# Refining a nanobody against an archaeal DIX domain-containing protein

The target is a DIX domain-containing protein from Archaea, possibly just one domain of it. Its site is mostly helical, with hydrophobic side chains among many acidic ones.

Target sequence: MIEEINFKLEQLGEYVSTLREYQPCDIEDIKNNRTLRGAVERYMEISLACMIDICEMIISSEKLRRPDTYREVILILGKHDILPQEFAKKLAPAAGLRNVLVHMYADIDLEKLYSHLQNDIDDLELFAEYVAKYLVSKYE

Starting nanobody: EVQLVESGGGLVQAGGSLGLSCSASGLTDPPYRMGWYRQAPGKQREFVARILLVGYIKYADTVKGRFTISRDNAKNTVYLQMNSLKPEDTAVYYCSSSEAFSPPYWGQGTLVTVSS

A model of the two together, with the target as the first chain:
Amino acid sequence: MIEEINFKLEQLGEYVSTLREYQPCDIEDIKNNRTLRGAVERYMEISLACMIDICEMIISSEKLRRPDTYREVILILGKHDILPQEFAKKLAPAAGLRNVLVHMYADIDLEKLYSHLQNDIDDLELFAEYVAKYLVSKYE
Amino acid sequence: EVQLVESGGGLVQAGGSLGLSCSASGLTDPPYRMGWYRQAPGKQREFVARILLVGYIKYADTVKGRFTISRDNAKNTVYLQMNSLKPEDTAVYYCSSSEAFSPPYWGQGTLVTVSS
Repeated sequence: MIEEINFKLEQLGEYVSTLREYQPCDIEDIKNNRTLRGAVERYMEISLACMIDICEMIISSEKLRRPDTYREVILILGKHDILPQEFAKKLAPAAGLRNVLVHMYADIDLEKLYSHLQNDIDDLELFAEYVAKYLVSKYE
Repeated sequence: EVQLVESGGGLVQAGGSLGLSCSASGLTDPPYRMGWYRQAPGKQREFVARILLVGYIKYADTVKGRFTISRDNAKNTVYLQMNSLKPEDTAVYYCSSSEAFSPPYWGQGTLVTVSS
């Protein structure tokens, strides 16, 4: 279980690193370069999915109450101090973005996609750091 | 409705210092993310600094060591202390505020002019 969670954390770190390589672009690059746009969309989608998977793996491993929504998946980690509570509350809406990217990615607002690339990928890194810290403290 | 109001812009000599502030109104809770961007004439708006509610801070490479961002959550205010100013720092500085994975709100901007 911890080995599987650590593998997912490594994957998330690689996805975030790839997204950071795209950050130097500007909004016109996103609008005019469909290969770059597709890459940003895809890596954002799989990063969010990876984050949710990690949350679900922790919930199962810790035998916590299984939530009904992806939003609650993130919130329950805050309830149990796996993530800081305010961070979990602020991060929980990311579950909505994952659903949009998975089901209706052709309709995503390019201005919003660019904003996510520039502003939100640090949140994914912080999530990974908090989870890694929790795992170390639990299995010392 | 969230409103951001910048202040502190002005004219300053190269090597000088200037402090910007930005107050957010229309919020019930402290914003998750506050930050500063700037736009020089004919250039794209570029990232300067951001600070998260949990204390994480990021700077653009061009301002590291010279600029310091801080926030006062009780006042929903973000500050940018700019030291060792250069002519290339001349721009309109915009305050931003956003929740995680949400579009930012923007202020109207405050002009900073650094003369040589």

All structures and outcomes here are computed, not measured. Residues are numbered sequentially along each chain, without an antibody numbering scheme. Each candidate makes replacements in the best binder so far, the incumbent, and is compared with it. Replacements carry forward only when a candidate ranks better.

## Y56W

Problem: In the binder's CDR2, Tyr56 rests against target Asp122 and Leu126. How does tryptophan fare there?

Solution: It ranks far worse. No reliable pose emerges, but the larger ring may fit poorly.

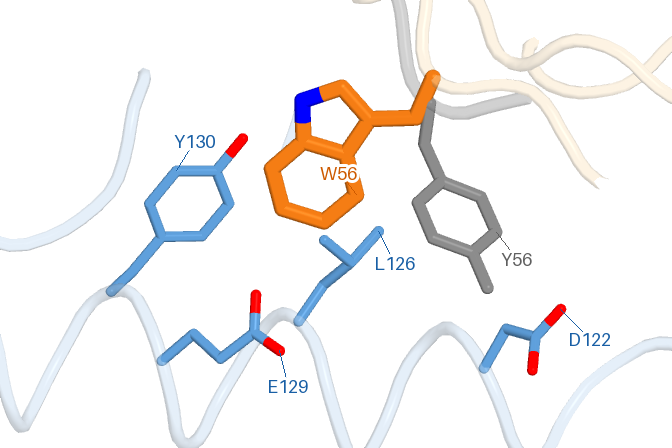
Y56W overlaid on the incumbent's pose, with the old side chain gray, the new one orange, and target Asp122, Leu126, Glu129 and Tyr130 blue. Throughout, dashed lines are the polar contacts of just the one model drawn; the text counts only contacts that most of the models share.

## D29S and R33W

Problem: In CDR1, Asp29 grazes target Lys90, while Arg33 hydrogen-bonds to target Asn119's backbone and forms salt bridges with Asp120 and Asp123. What do serine and tryptophan do?

Solution: They are expected to reduce affinity greatly. Losing the positive charge is a plausible cause, though neither replacement is tested alone.

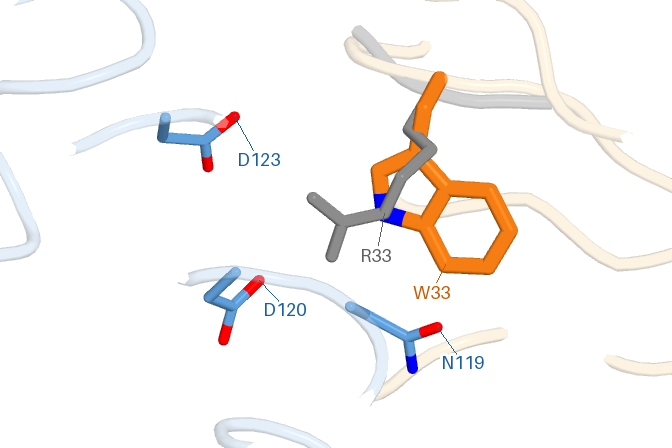
R33W overlaid on the incumbent's pose, beside target Asn119, Asp120 and Asp123.

## K58R and A100V

Problem: Binder Lys58 pairs with target Asp122 near Arg20, and CDR3's Ala100 brushes target Lys90, Leu91, Asp120 and Asp123. How do arginine and valine compare?

Solution: This candidate is a poorer predicted binder. Its placement is uncertain, so contacts cannot explain why.

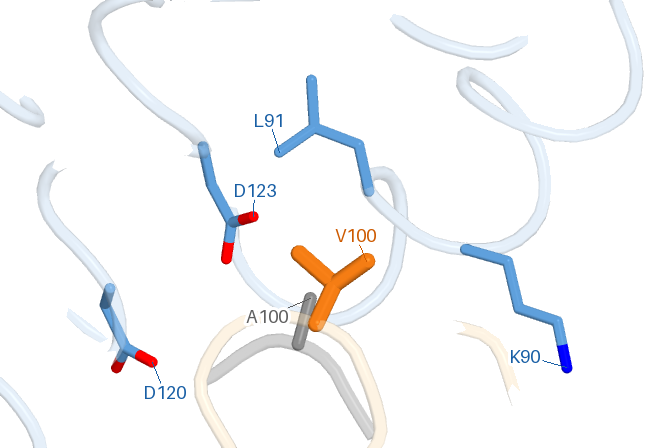
A100V with target Lys90, Leu91, Asp120 and Asp123.

## F101S

Problem: CDR3's Phe101 nestles among target Leu48, Leu91, Ala94, Leu97, His116, Asp120, Asp123 and Leu124, its backbone hydrogen-bonded to Asp120. What happens with serine?

Solution: Predicted binding is much weaker, probably because a small polar side chain leaves this largely hydrophobic pocket empty.

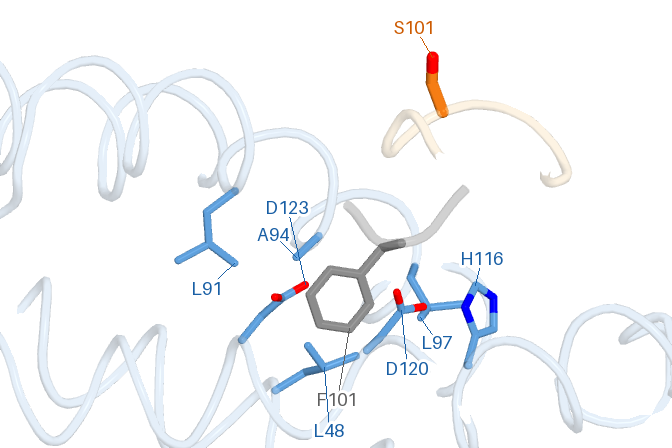
F101S overlaid on the incumbent's pose, near target Leu48, Leu91 and Leu97.

## L53F

Problem: CDR2's Leu53 only skims target Glu86 and Lys90. What does phenylalanine change?

Solution: The candidate ranks worse, with no dependable pose to suggest a reason.

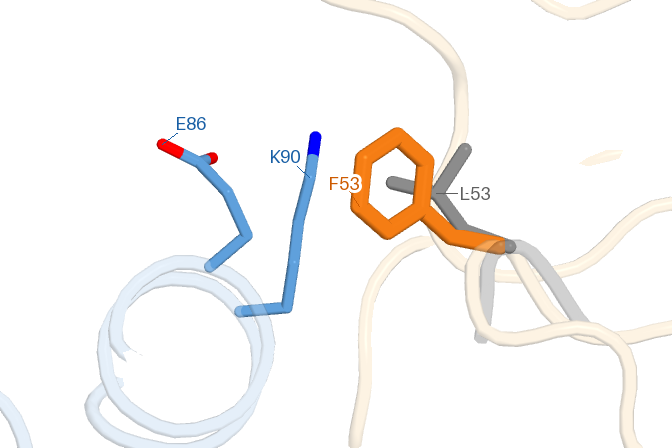
L53F beside target Glu86 and Lys90.

## F101V

Problem: Binder Phe101 occupies the target's leucine-lined pocket. How does valine, also hydrophobic, compare?

Solution: It is expected to reduce affinity sharply. Valine is probably too short to reproduce the ring's contacts.

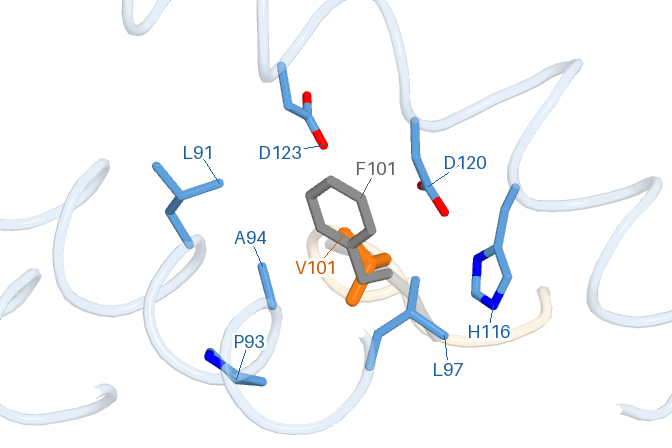
F101V overlaid on the incumbent's pose, near target Leu91, Ala94 and Leu97.

## L53I and Y56F

Problem: Binder Leu53 grazes target Glu86 and Lys90, and binder Tyr56 meets target Asp122 and Leu126. What follows from isoleucine and phenylalanine?

Solution: The pair ranks far worse. Altered branching or the missing hydroxyl could matter, but no trustworthy structure distinguishes them.

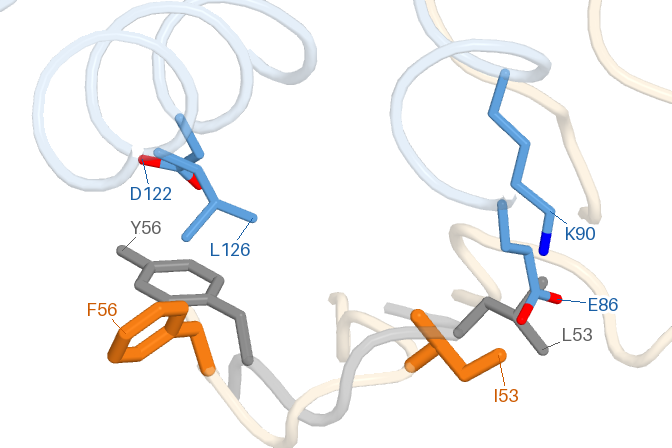
Y56F and L53I with target Glu86, Lys90, Asp122 and Leu126.

## L53N, Y56S and S102Q

Problem: Binder Leu53 and Tyr56 have those same contacts, and binder Ser102 brushes target Ser115, His116 and Asp120. How do three polar replacements fare?

Solution: The candidate is predicted to bind more weakly. Lost packing may contribute, though the three effects cannot be separated.

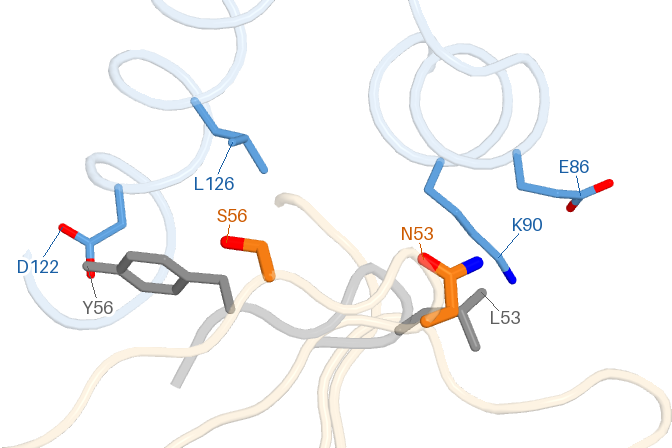
Y56S and L53N with target Glu86, Lys90, Asp122 and Leu126.

## Y32F and P103G

Problem: CDR1's Tyr32 lies against target Phe87 and Lys90 and hydrogen-bonds to Asp123, while CDR3's Pro103 contacts target Lys112. What do phenylalanine and glycine do?

Solution: They make a far poorer predicted binder, with no settled pose. A lost hydrogen bond or a floppier CDR3 could be responsible.

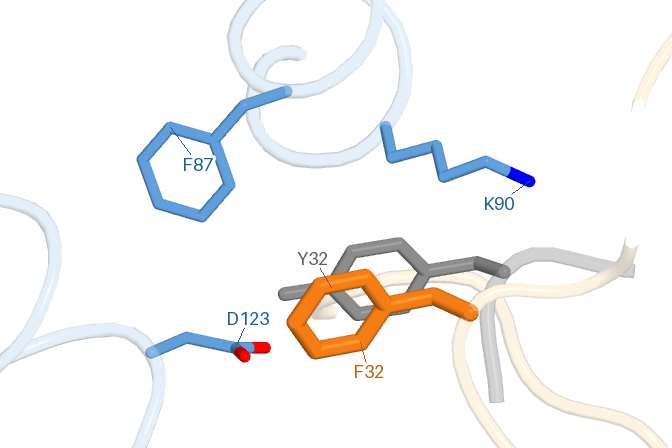
Y32F beside target Phe87, Lys90 and Asp123.

## F101Y and S102T

Problem: Binder Phe101 fills the pocket, and neighboring Ser102 skims target Ser115, His116 and Asp120. What if they gain a hydroxyl and a methyl group, respectively?

Solution: The candidate ranks far worse. Burying a hydroxyl may be costly, although threonine could share the blame.

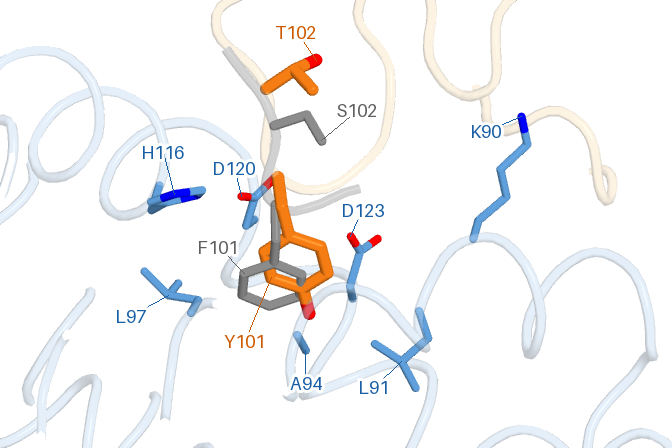
F101Y and S102T near target Leu91, His116 and Asp120.

## F101A

Problem: Binder Phe101 reaches target Leu48 and Leu124, among others. What is alanine's effect?

Solution: Expected affinity falls steeply. A lone methyl group presumably cannot span the pocket.

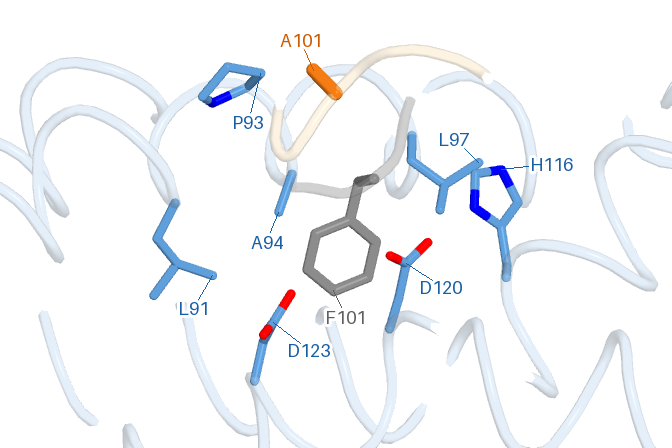
F101A overlaid on the incumbent's pose, near target Leu91, Ala94 and Leu97.

## F101Q

Problem: Besides leucines, binder Phe101 touches the target's polar His116 and Asp120. How does glutamine fare?

Solution: It is predicted to bind much more weakly. A flexible amide seems a poor substitute for a flat, nonpolar ring.

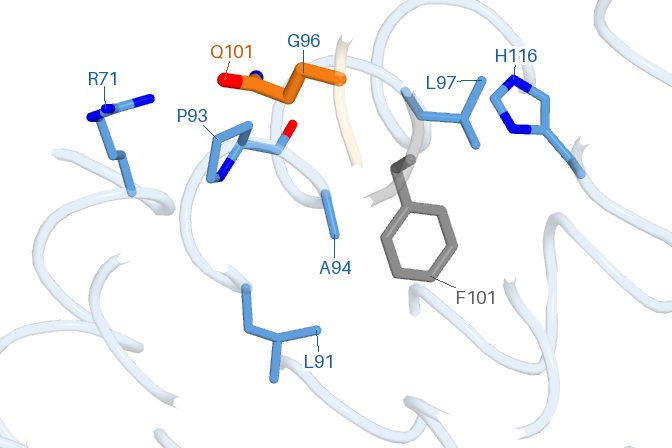
F101Q overlaid on the incumbent's pose, near target Ala94, Leu97 and His116.

## Y56R and A100S

Problem: Binder Tyr56 rests on target Asp122 and Leu126, and binder Ala100 brushes target Asp123 and nearby residues. What do arginine and serine do?

Solution: The candidate ranks better and becomes the incumbent. Arg56 keeps the contact with target Leu126 and forms a salt bridge with Glu129, while Ser100 hydrogen-bonds to target Asp123. Either new bond to this acidic surface may explain the gain. Elsewhere, binder Leu53 settles against target Glu86, and binder Arg50 loses hydrogen bonds to target Gln118 and Asn119.

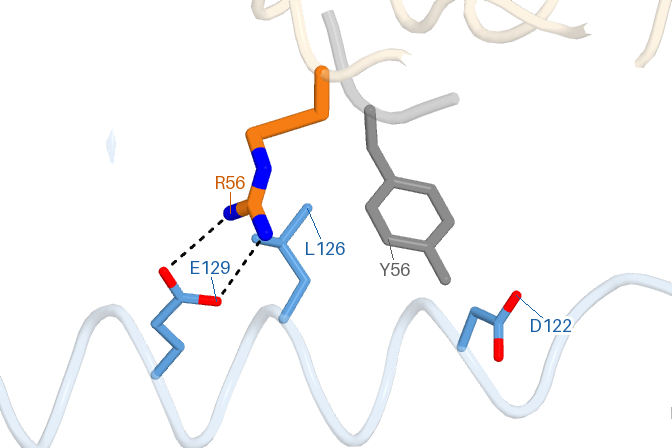
Y56R with target Asp122, Leu126 and Glu129.

## Y32F

Problem: Binder Tyr32 contacts target Phe87, Lys90 and Asp123, hydrogen-bonding to the last. What happens when only its hydroxyl goes?

Solution: This is expected to enhance affinity, and Phe32 joins the incumbent. The ring keeps all three neighbors without the hydrogen bond. Binder Ser100 may now satisfy target Asp123, so the earlier setback with Y32F could reflect either the older background or P103G.

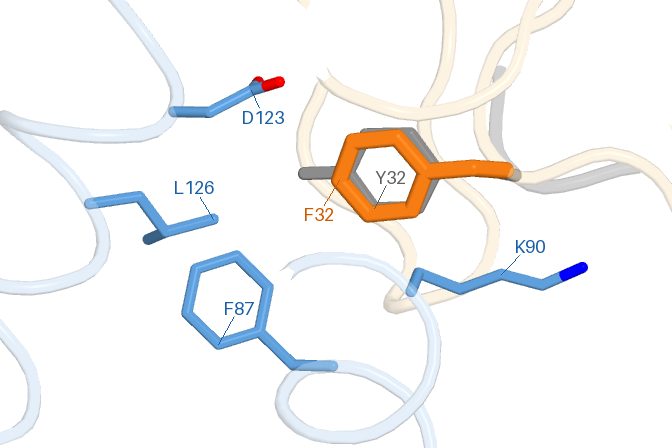
Y32F with target Phe87, Lys90, Asp123 and Leu126.

## L53F alongside Phe32, Arg56 and Ser100

Problem: Binder Leu53 makes glancing contact with target Glu86 and Lys90. How does phenylalanine fare in this background?

Solution: It ranks about the same, so leucine stays. The ring lies against target Glu86, Phe87 and Lys90, but binder Glu99 loses its packing against Lys90, perhaps cancelling the gain.

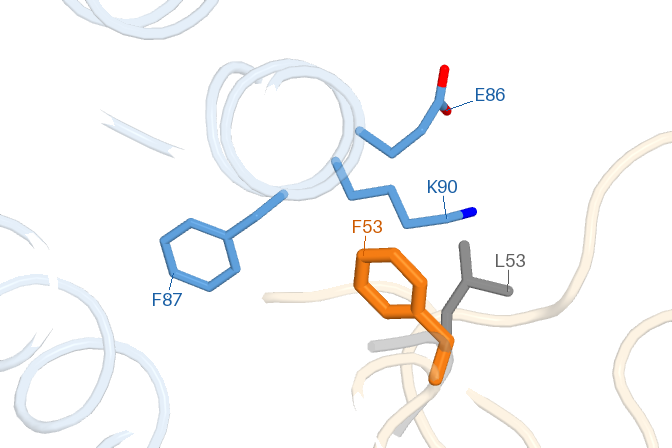
L53F beside target Glu86, Phe87 and Lys90.

## L53I, V54D and F101I

Problem: Binder Leu53 grazes target Glu86 and Lys90, binder Val54 touches target Phe87, and binder Phe101 occupies the pocket. What do isoleucine, aspartate and isoleucine do?

Solution: The candidate ranks far worse and cannot be placed reliably. Losing the pocket's ring is a likely contributor, as is putting a charge against target Phe87.

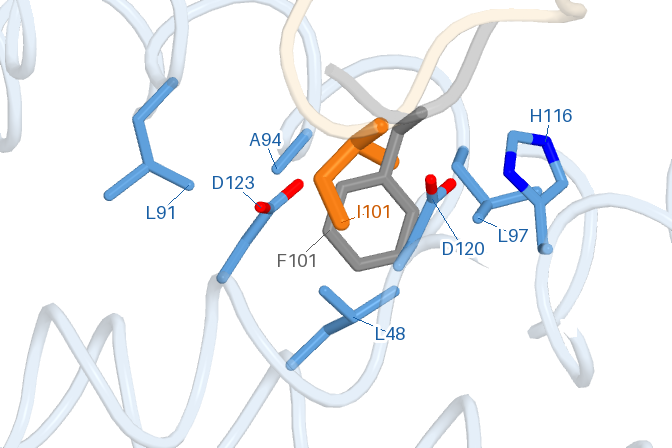
F101I among target Leu48, Leu91, Ala94 and Leu97.

## R33K

Problem: Binder Arg33 bonds to target Asn119's backbone and pairs with Asp120 and Asp123. How does lysine compare?

Solution: Predicted affinity is essentially unchanged, and the incumbent stays. Lysine keeps all three interactions, suggesting that the charge is what counts. Binder Phe101 loses its packing against target Leu91.

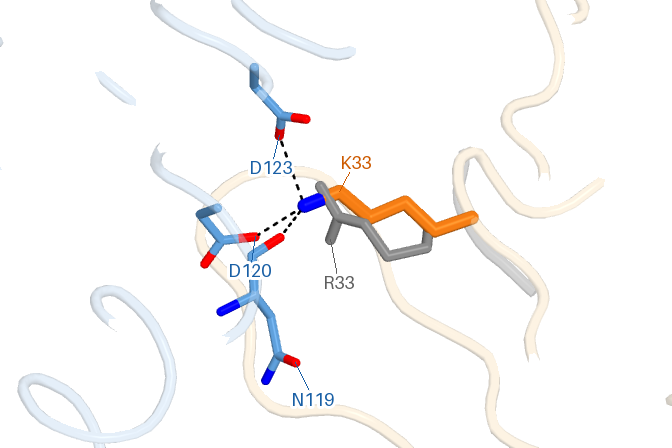
R33K beside target Asn119, Asp120 and Asp123.

## T28E, R33K and L52F

Problem: CDR1's Thr28 has no steady target contact, binder Arg33 engages target Asn119, Asp120 and Asp123, and CDR2's Leu52 skims target Asp123 and Leu126. What follows from glutamate, lysine and phenylalanine?

Solution: The candidate is predicted to bind more tightly, and all three replacements are kept. Phe52 lies across target Asp122, Asp123 and Leu126. Lys33 retains arginine's bonds and adds packing against target Asp123, while Glu28 finds no steady partner.

Binder Val54 gains target Tyr130, and binder Lys58 rests on target Asp122 while moving its salt bridge to Glu125. Binder Phe101 and Pro103 lose their packing against target Leu91 and Lys112, respectively. Since R33K alone is neutral, L52F is a plausible source of the gain, but no candidate isolates it.

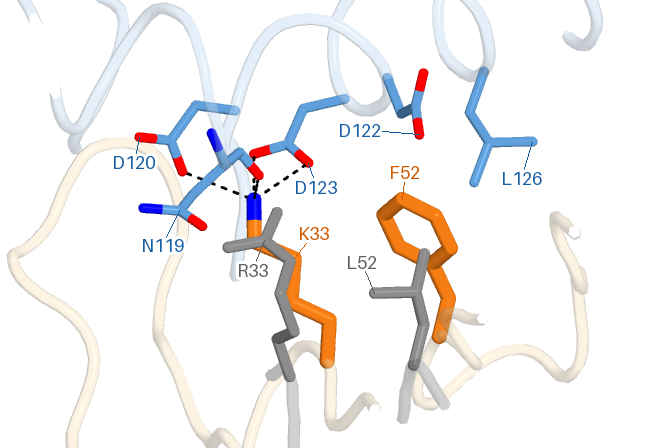
R33K and L52F with target Asn119, Asp120, Asp122, Asp123 and Leu126.

## What this target wants from a binder

The best design carries T28E, Y32F, R33K, L52F, Y56R and A100S. It ranks far better than the start and has a confidently predicted interface.

Final sequence: EVQLVESGGGLVQAGGSLGLSCSASGLEDPPFKMGWYRQAPGKQREFVARIFLVGRIKYADTVKGRFTISRDNAKNTVYLQMNSLKPEDTAVYYCSSSESFSPPYWGQGTLVTVSS

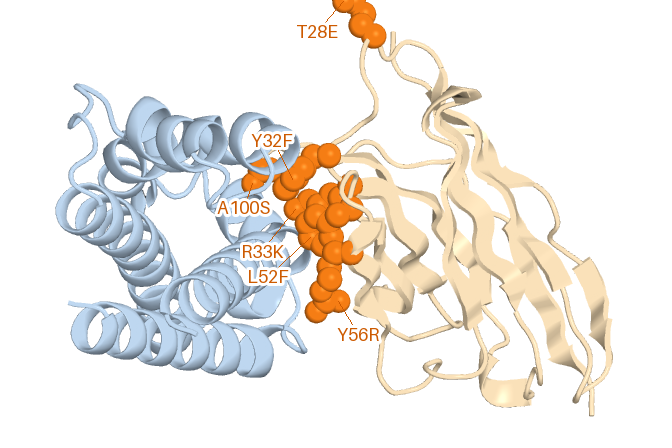
The final complex, with the target pale blue, the binder pale orange and side chains that differ from the start as orange spheres.

The predictions favor phenylalanine at binder position 101, in the pocket around target Leu48, Ala94 and Leu124. They also favor positive side chains facing the acidic surface: lysine or arginine at 33 for target Asp120 and Asp123, and arginine at 56 for target Glu129, together with serine at 100 for target Asp123. Phenylalanines at 32 and 52 supply packing against target Phe87 and Leu126, respectively, though Phe52 is tested only in combination.

The predictions disfavor smaller or polar side chains at 101 and tryptophan at 56. With less certainty, they also argue against removing the charge at 33 or adding a negative one at 54.